Interviewer: How does a nanobody cover exposed aromatic side chains while suiting the charged residues beside them? That is the problem at this largely helical site on an ArsR family transcriptional regulator from Candidatus Acetothermia bacterium.

The target is: MKDWSEAFSALGNPERLRLFLLLVHQDEAGGLCVCELVEALGIPQYRVSKHLGALRRAGLITNVRTGRWAYYSVACSQPAKDLSTFLREALPASKVAAELEQLRESLSLRVNGHCVSEKRRGRGEDA

The starting nanobody is: QVQLVESGGGLVQAGGSLRLSCTASGRISSIFLMAWFRQAPGKEREFLATVLLSDDHTYYMDSVKGRFTISRDKGKNTVYLQMDSLKPEDTAVYYCTAFQGKRRRKLYWGQGTQVTVSS

Co-folded model of the target and the binder:
């Protein structure tokens, strides 16, 4: 079962698992952008992007581009849905509660439904 | 519908080994994975390892890779967690889980077995 092998292999990294759990537990139907994930996880953008790449290659997540924004969410395939349900039930939202709280704040700052760059909010940090 | 019973926990000195067992009963034919988790006092539940029942392929979190081994006796309803080179920080309640996927998407838990590693 190649898809499950690649999926579990990608989730062996604890930081990457936390990123995936954030996507599993968040309620935003359109997905999350890189800057929101950077803010929630508190790690450099290049590391978030590396984790997103690994998760996408494993078939666990997908992205949709809208203009300059890319939004990431759990993939719709049956293996991804089953794995996300398993992890959602086994590792409840409390495991990423601080990250989800920060994410809620970041989402509240979206303008016209789109994420706001860190520079526009006076943070200006690209990691 | 699915009952899981863990056994094999106990007190062991640092550097020692312990083998946990988990026996499943009930409607087990629909289970497609079994996994081990643990929860130390004051800490969040931690995923450790899983085995896919279709082909016995195993997967480990990096934190336990090389020290812990999950296995299944083919044709049995039992999975094992062999824990080697135990450390005091491995002290926790260890839980077996079984997951029915697809339409049911139901997760079952054992009651847990205590593992205590003394220094």
């Amino acid at each position: 079962m190649k898809d499950w092998s690649e999926a579990f292999s990608a989730l062996g990294n604890p930081e990457r698992l936390r990123l995936f759990l954030l996507l599993v537990h968040q309620d935003e139907a359109g997905g999350l952008c890189v800057c929101e994930l950077v803010e929630a996880l508190g790690i450099p953008q290049y590391r978030v992007s590396k984790h997103l790449g690994a998760l996408r290659r494993a078939g666990l997540i997908t992205n949709v581009r809208t203009g300059r924004w890319a939004y990431y969410s759990v993939a719709c395939s049956q293996p991804a849905k089953d794995l996300s349900t398993f992890l959602r039930e086994a590792l409840p939202a409390s495991k990423v509660a601080a990250e989800l709280e920060q994410l809620r704040e970041s989402l509240s700052l979206r303008v016209n439904g789109h994420c706001v760059s860190e520079k526009r909010r006076g943070r200006g940090e690209d990691a | 519908q699915v009952q899981l019973v863990e056994s094999g926990g106990g007190l062991v000195q640092a550097g020692g080994s312990l083998r946990l067992s988990c026996t499943a009963s009930g409607r087990i034919s629909s289970i497609f994975l079994m996994a081990w988790f643990r929860q130390a006092p004051g800490k969040e539940r931690e995923f450790l390892a899983t085995v896919l029942l279709s082909d016995d392929h195993t997967y480990y979190m990096d934190s336990v890779k090389g020290r812990f081994t999950i296995s299944r006796d083919k044709g049995k309803n039992t999975v094992y967690l062999q824990m080697d080179s135990l450390k005091p920080e491995d002290t926790a309640v260890y839980y077996c889980t079984a997951f029915q996927g697809k339409r049911r998407r139901k997760l079952y838990w054992g009651q847990g077995t205590q593992v205590t590693v003394s220094s």

Designer: Binding effects and structures here are model predictions, so experiments might show something different. Numbering is sequential along each chain, with no antibody scheme. The site combines the target's aromatic Trp4, Phe8 and Phe86 with its charged Lys81 and Asp82. Each candidate is compared with the baseline, the best design so far, which changes only on an improvement.

Interviewer: What does R104K in CDR3 do?

Designer: Computed binding is essentially unchanged, so the baseline stays. Neither arginine nor lysine makes a lasting contact with the target here.

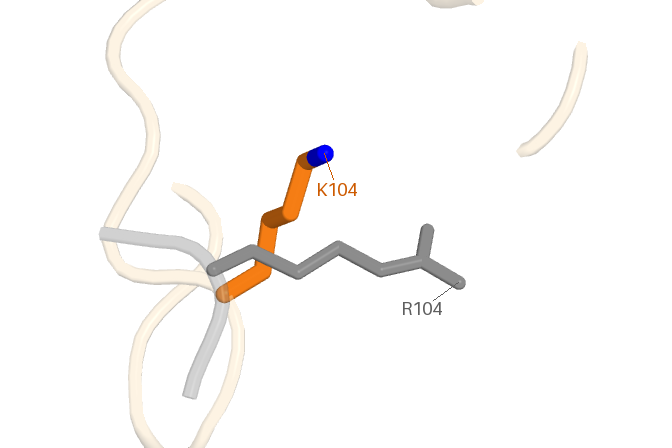
R104K is shown with the old side chain gray and the new one orange; target residues, blue in close-ups, are too distant to appear. These views use one predicted model apiece and draw its polar contacts as dashes; a bond that most other predictions lack is treated as absent in the text.

Interviewer: And Q100V, in the same loop?

Designer: It is computed to be favorable and joins the baseline. Neither residue holds a target contact, so the effect may be indirect. The nanobody repositions, bringing its Ala35 and Phe47 against target Phe86, while its Phe37 leaves that ring.

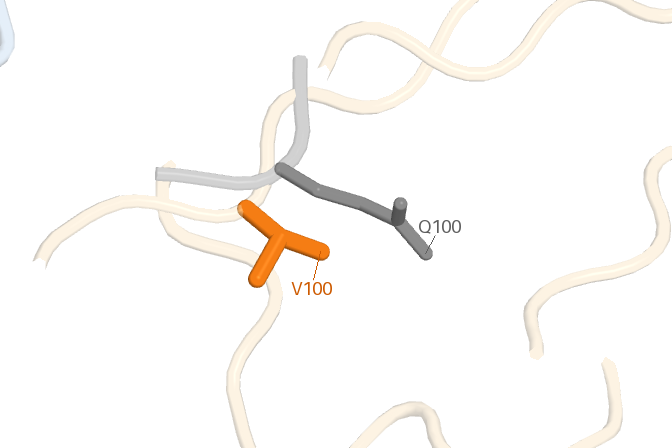
Q100V is shown, with no target residue close enough to draw.

Interviewer: What about F32V/A35E/T50S/L52F, across CDR1 and CDR2?

Designer: Predicted binding is far weaker, and no reliable arrangement of the complex emerges. The original residues touch target Trp4, Phe8 and Phe86. Burying a glutamate against Phe86 could be costly, but no single substitution can be blamed.

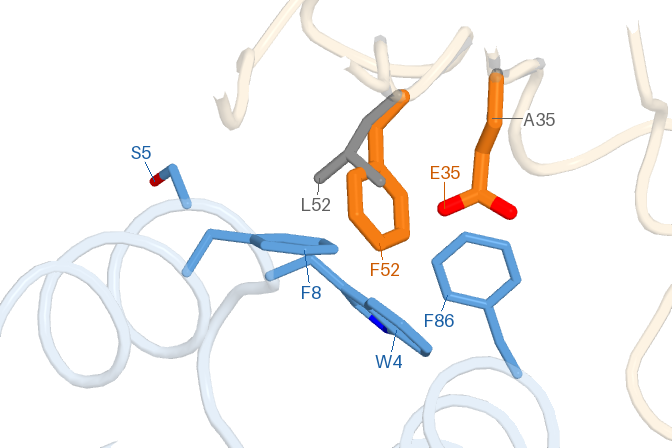
L52F and A35E are overlaid on the baseline pose beside target Trp4, Phe8 and Phe86.

Interviewer: How does H57A in CDR2 fare?

Designer: Computed binding goes down. The histidine rests against target Ser5, whereas alanine, probably too short to reach, has no stable partner.

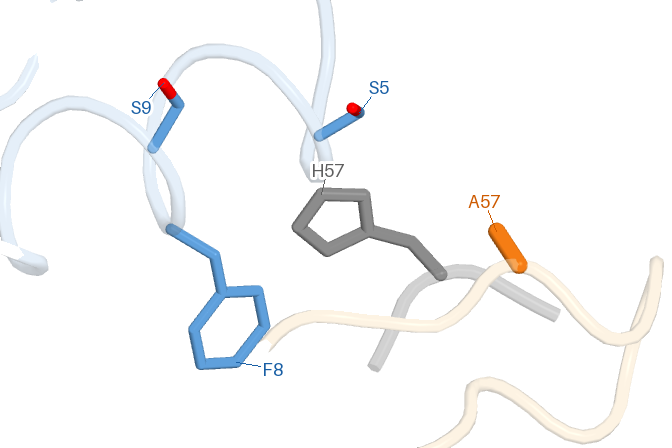
H57A is shown with target Ser5, Phe8 and Ser9.

Interviewer: And nearby Y59I?

Designer: This candidate is expected to be a weaker binder. Tyrosine lies against target Phe8 and Leu11 and hydrogen-bonds to the Leu11 backbone. Isoleucine keeps only Phe8, suggesting that the ring's reach and its hydroxyl are useful.

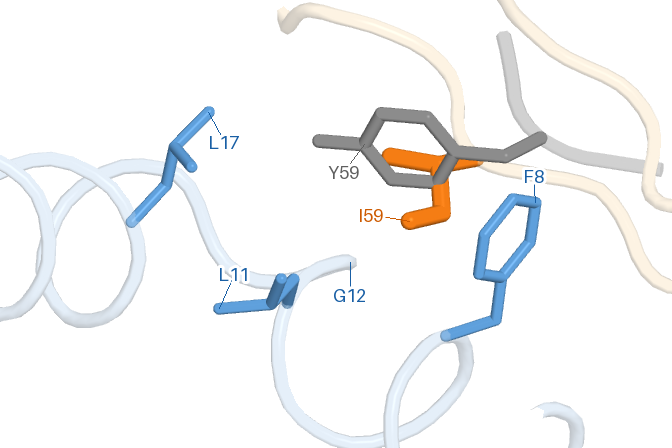
Y59I is shown with target Phe8, Leu11, Gly12 and Leu17.

Interviewer: What happens with T50M, also in CDR2?

Designer: Computed binding goes down sharply. Methionine still meets target Phe8, but the nanobody moves, and its Phe99 and Lys102 lose hold of target Asp82. The longer side chain may not fit the space that threonine occupies.

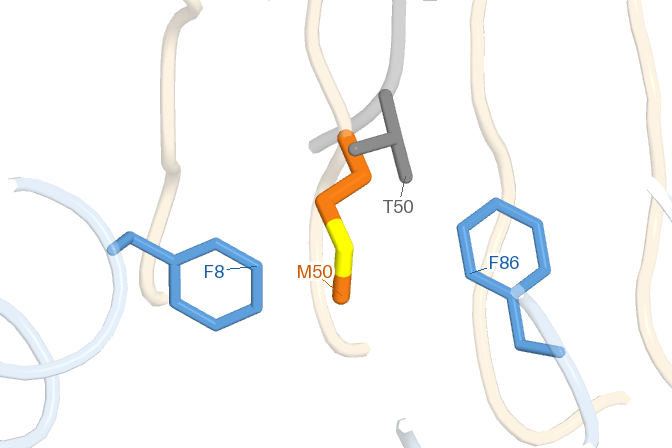
T50M is shown with target Phe8 and Phe86.

Interviewer: What of L33I/T50I/D55E/R105N, spanning all three CDRs?

Designer: It is predicted to bind far more weakly. Binder Arg105 forms a salt bridge with target Asp82, hydrogen-bonds to Gln78 and lies along Lys81 and Thr85; asparagine retains only Thr85. Binder position 33 also loses target Phe8, and the pose changes. These losses plausibly matter, though their shares cannot be separated.

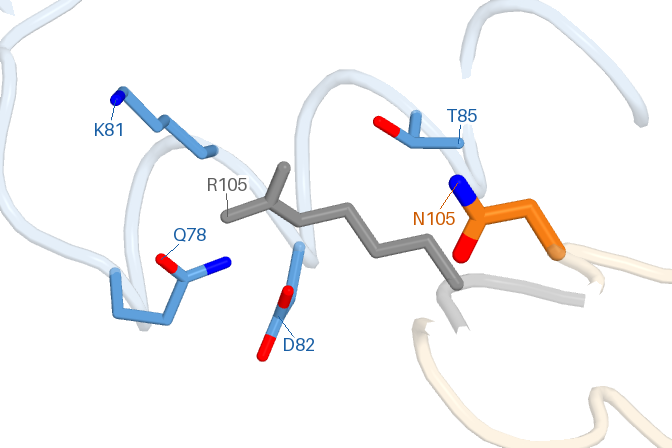
R105N is shown with target Gln78, Lys81, Asp82 and Thr85.

Interviewer: And F99I in CDR3?

Designer: It is computed to be strongly unfavorable. Phenylalanine spans target Asp82, Thr85 and Phe86, while isoleucine reaches only Phe86 in a shifted complex. A broad, flat ring seems to cover this helix better than a branched chain.

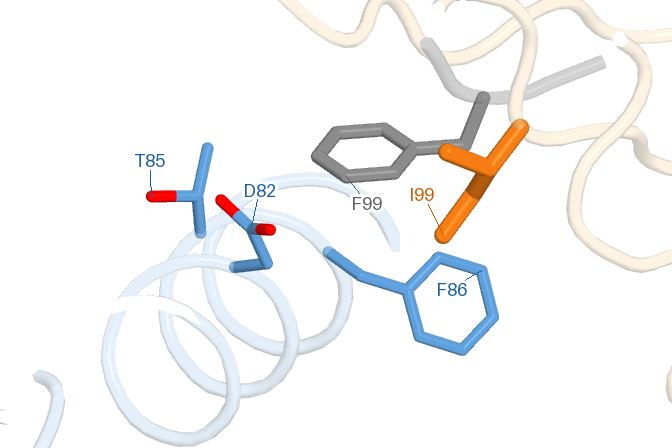
F99I is shown with target Asp82, Thr85 and Phe86.

Interviewer: What does K102P do in that loop?

Designer: Predicted binding is much weaker. Lysine touches target Gln78 and hydrogen-bonds through its backbone to Asp82; proline does neither. Proline lacks an amide hydrogen and also restricts the backbone, so the cost may lie in loop shape more than in those particular contacts.

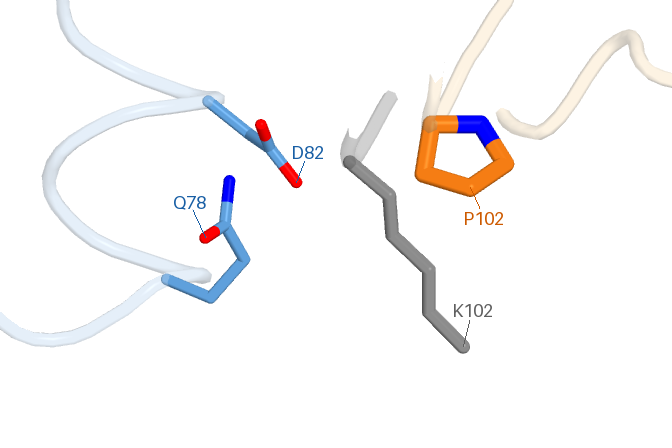
K102P is shown with target Gln78 and Asp82.

Interviewer: How about F32Y/T50L/L52V/Y59L, in CDR1 and CDR2?

Designer: Computed binding goes down. Binder position 32 trades target Trp4 for Asp82. The CDR2 replacements preserve their hydrophobic contacts, but binder Leu59 cannot make tyrosine's hydrogen bond to target Leu11, which is one possible cause among several.

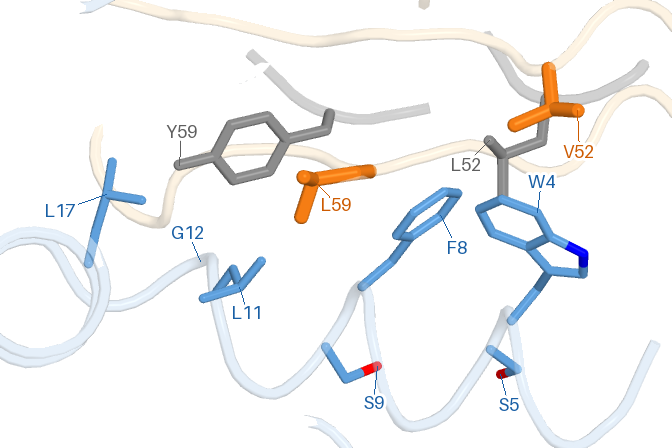
Y59L and L52V are shown with target residues including Trp4, Phe8 and Leu11.

Interviewer: And H57N/Y59I/F99K/K102H, in CDR2 and CDR3?

Designer: The candidate is predicted to bind more weakly. Its Asn57 gains a hydrogen bond to target Ser9, but Ile59 loses the one to target Leu11. Binder Lys99 keeps only target Phe86, and binder His102 has no persistent contact. The losses apparently outweigh the gains.

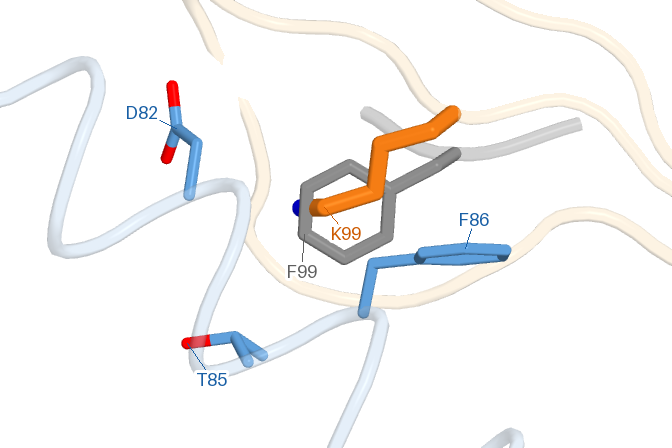
F99K is shown with target Asp82, Thr85 and Phe86.

Interviewer: What comes of Y59D/F99L/G101E/R105F, in those same loops?

Designer: It is expected to be a far weaker binder, and it cannot be placed on the target with confidence. Two contacting rings and the arginine that pairs with target Asp82 are gone. Glutamate also replaces a glycine that grazes Asp82, so repulsion might contribute.

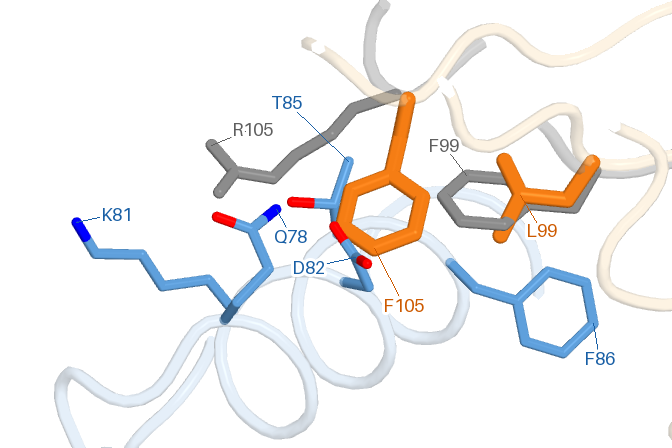
R105F and F99L are overlaid on the baseline pose near target Lys81, Asp82, Thr85 and Phe86.

Interviewer: And L33F in CDR1?

Designer: Predicted binding is stronger, and this becomes the baseline. Leucine touches target Phe8 and Phe86; phenylalanine keeps both and adds Trp4 and Leu83 as the nanobody resettles. The larger ring probably fills the space among the target's aromatics more completely.

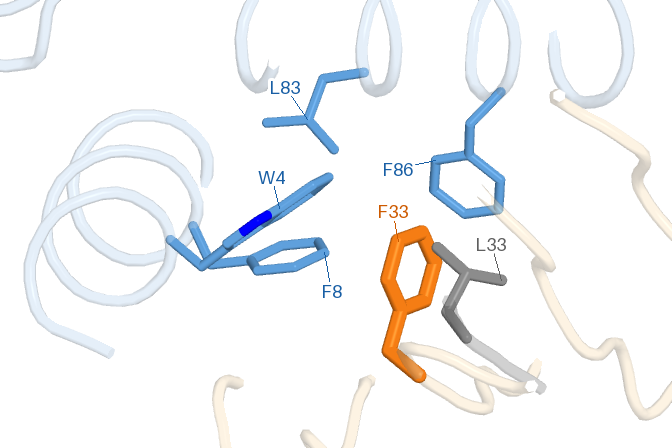
L33F is shown with target Trp4, Phe8, Leu83 and Phe86.

Interviewer: What about F32Y/L52I/D55S/K102D, across the three CDRs?

Designer: Computed binding goes up, and all four substitutions carry forward. Binder Tyr32 stays on target Trp4, and Ile52 on target Trp4 and Phe8. Binder Ser55 settles against target Met1, which aspartate only brushed. Binder Asp102 loses the backbone hydrogen bond to target Asp82, so that bond appears dispensable here. The contacts do not single out a cause for the gain.

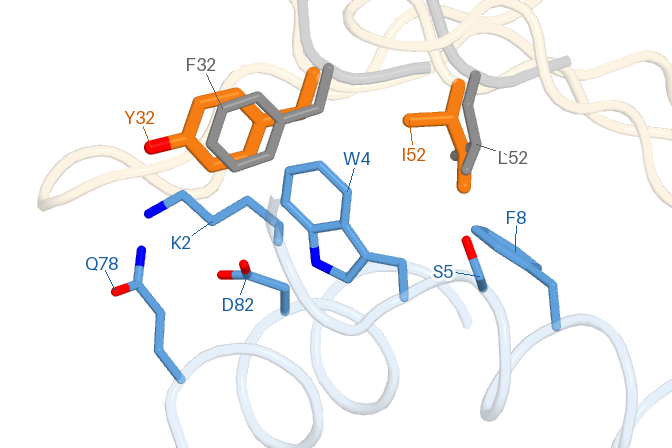
L52I and F32Y are shown with target residues including Trp4, Phe8 and Asp82.

Interviewer: How does F33V in CDR1 fare?

Designer: It is computed to be highly unfavorable. Valine keeps target Trp4 but loses Phe8 and Phe86, consistent with this position needing enough bulk to bridge the aromatic cluster.

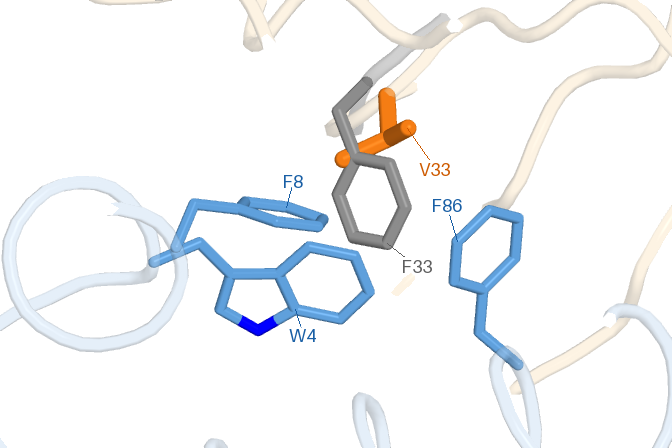
F33V is shown with target Trp4, Phe8 and Phe86.

Interviewer: And Y32L/F33L/F99L/L107V, in CDR1 and CDR3?

Designer: Predicted binding is far weaker. Most contacts survive, although binder position 99 trades target Thr85 for Trp4, and position 107 trades target Ala90 for Glu89. Leucines may touch the same partners as aromatic rings while covering them less well.

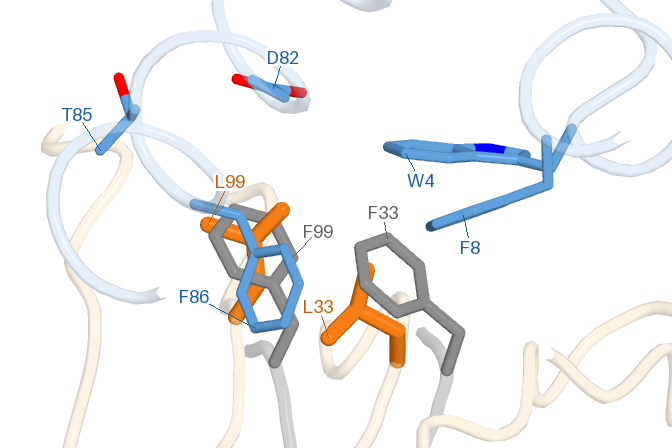
F33L and F99L are shown with target Trp4, Phe8, Asp82, Thr85 and Phe86.

Interviewer: What does F99L do alone?

Designer: That candidate is predicted to bind much more weakly. Leucine touches target Trp4 and gives up Asp82, Thr85 and Phe86. As with isoleucine, hydrophobicity alone seems insufficient here.

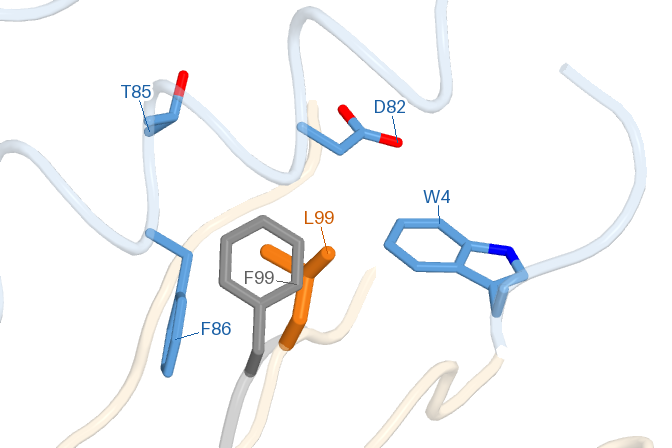
F99L is shown with target Trp4, Asp82, Thr85 and Phe86.

Interviewer: Which design comes out best overall?

Designer: The one carrying F32Y/L33F/L52I/D55S/Q100V/K102D. It is expected to be a far stronger binder than the start, and its interface is predicted with confidence.

Its sequence is: QVQLVESGGGLVQAGGSLRLSCTASGRISSIYFMAWFRQAPGKEREFLATVILSSDHTYYMDSVKGRFTISRDKGKNTVYLQMDSLKPEDTAVYYCTAFVGDRRRKLYWGQGTQVTVSS

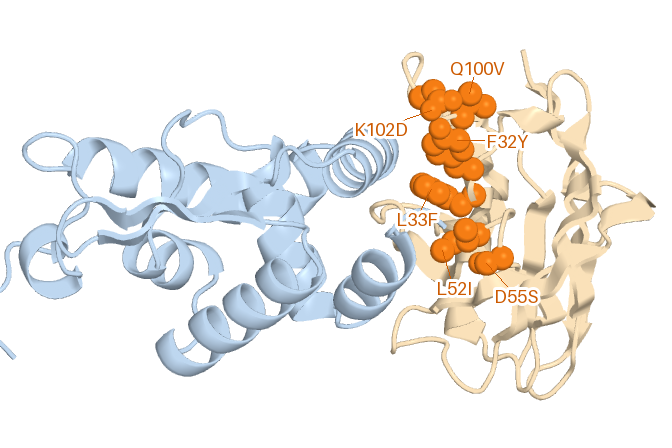
The final complex is shown with the target pale blue, the binder pale orange and the substituted side chains as orange spheres.

Interviewer: So what does this target want from a binder?

Designer: The predictions favor an aromatic core, with binder Phe33 bridging target Trp4, Phe8 and Phe86, and binder Phe99 covering target Asp82, Thr85 and Phe86. In CDR2 they favor a compact Thr50, His57 over alanine, and Tyr59 for both packing and hydrogen bonding. Valine is preferred to glutamine at binder position 100, apparently indirectly.

Around that core, the binder's Tyr32 and Ile52 cover target Trp4, its framework Phe37 and Phe47 meet target Phe86, and its Arg105 offers a positive charge to target Asp82, though none of these contributions is isolated.

The predictions argue against aliphatic replacements for the rings at binder positions 33, 59 and 99, a long side chain at 50, and proline at 102.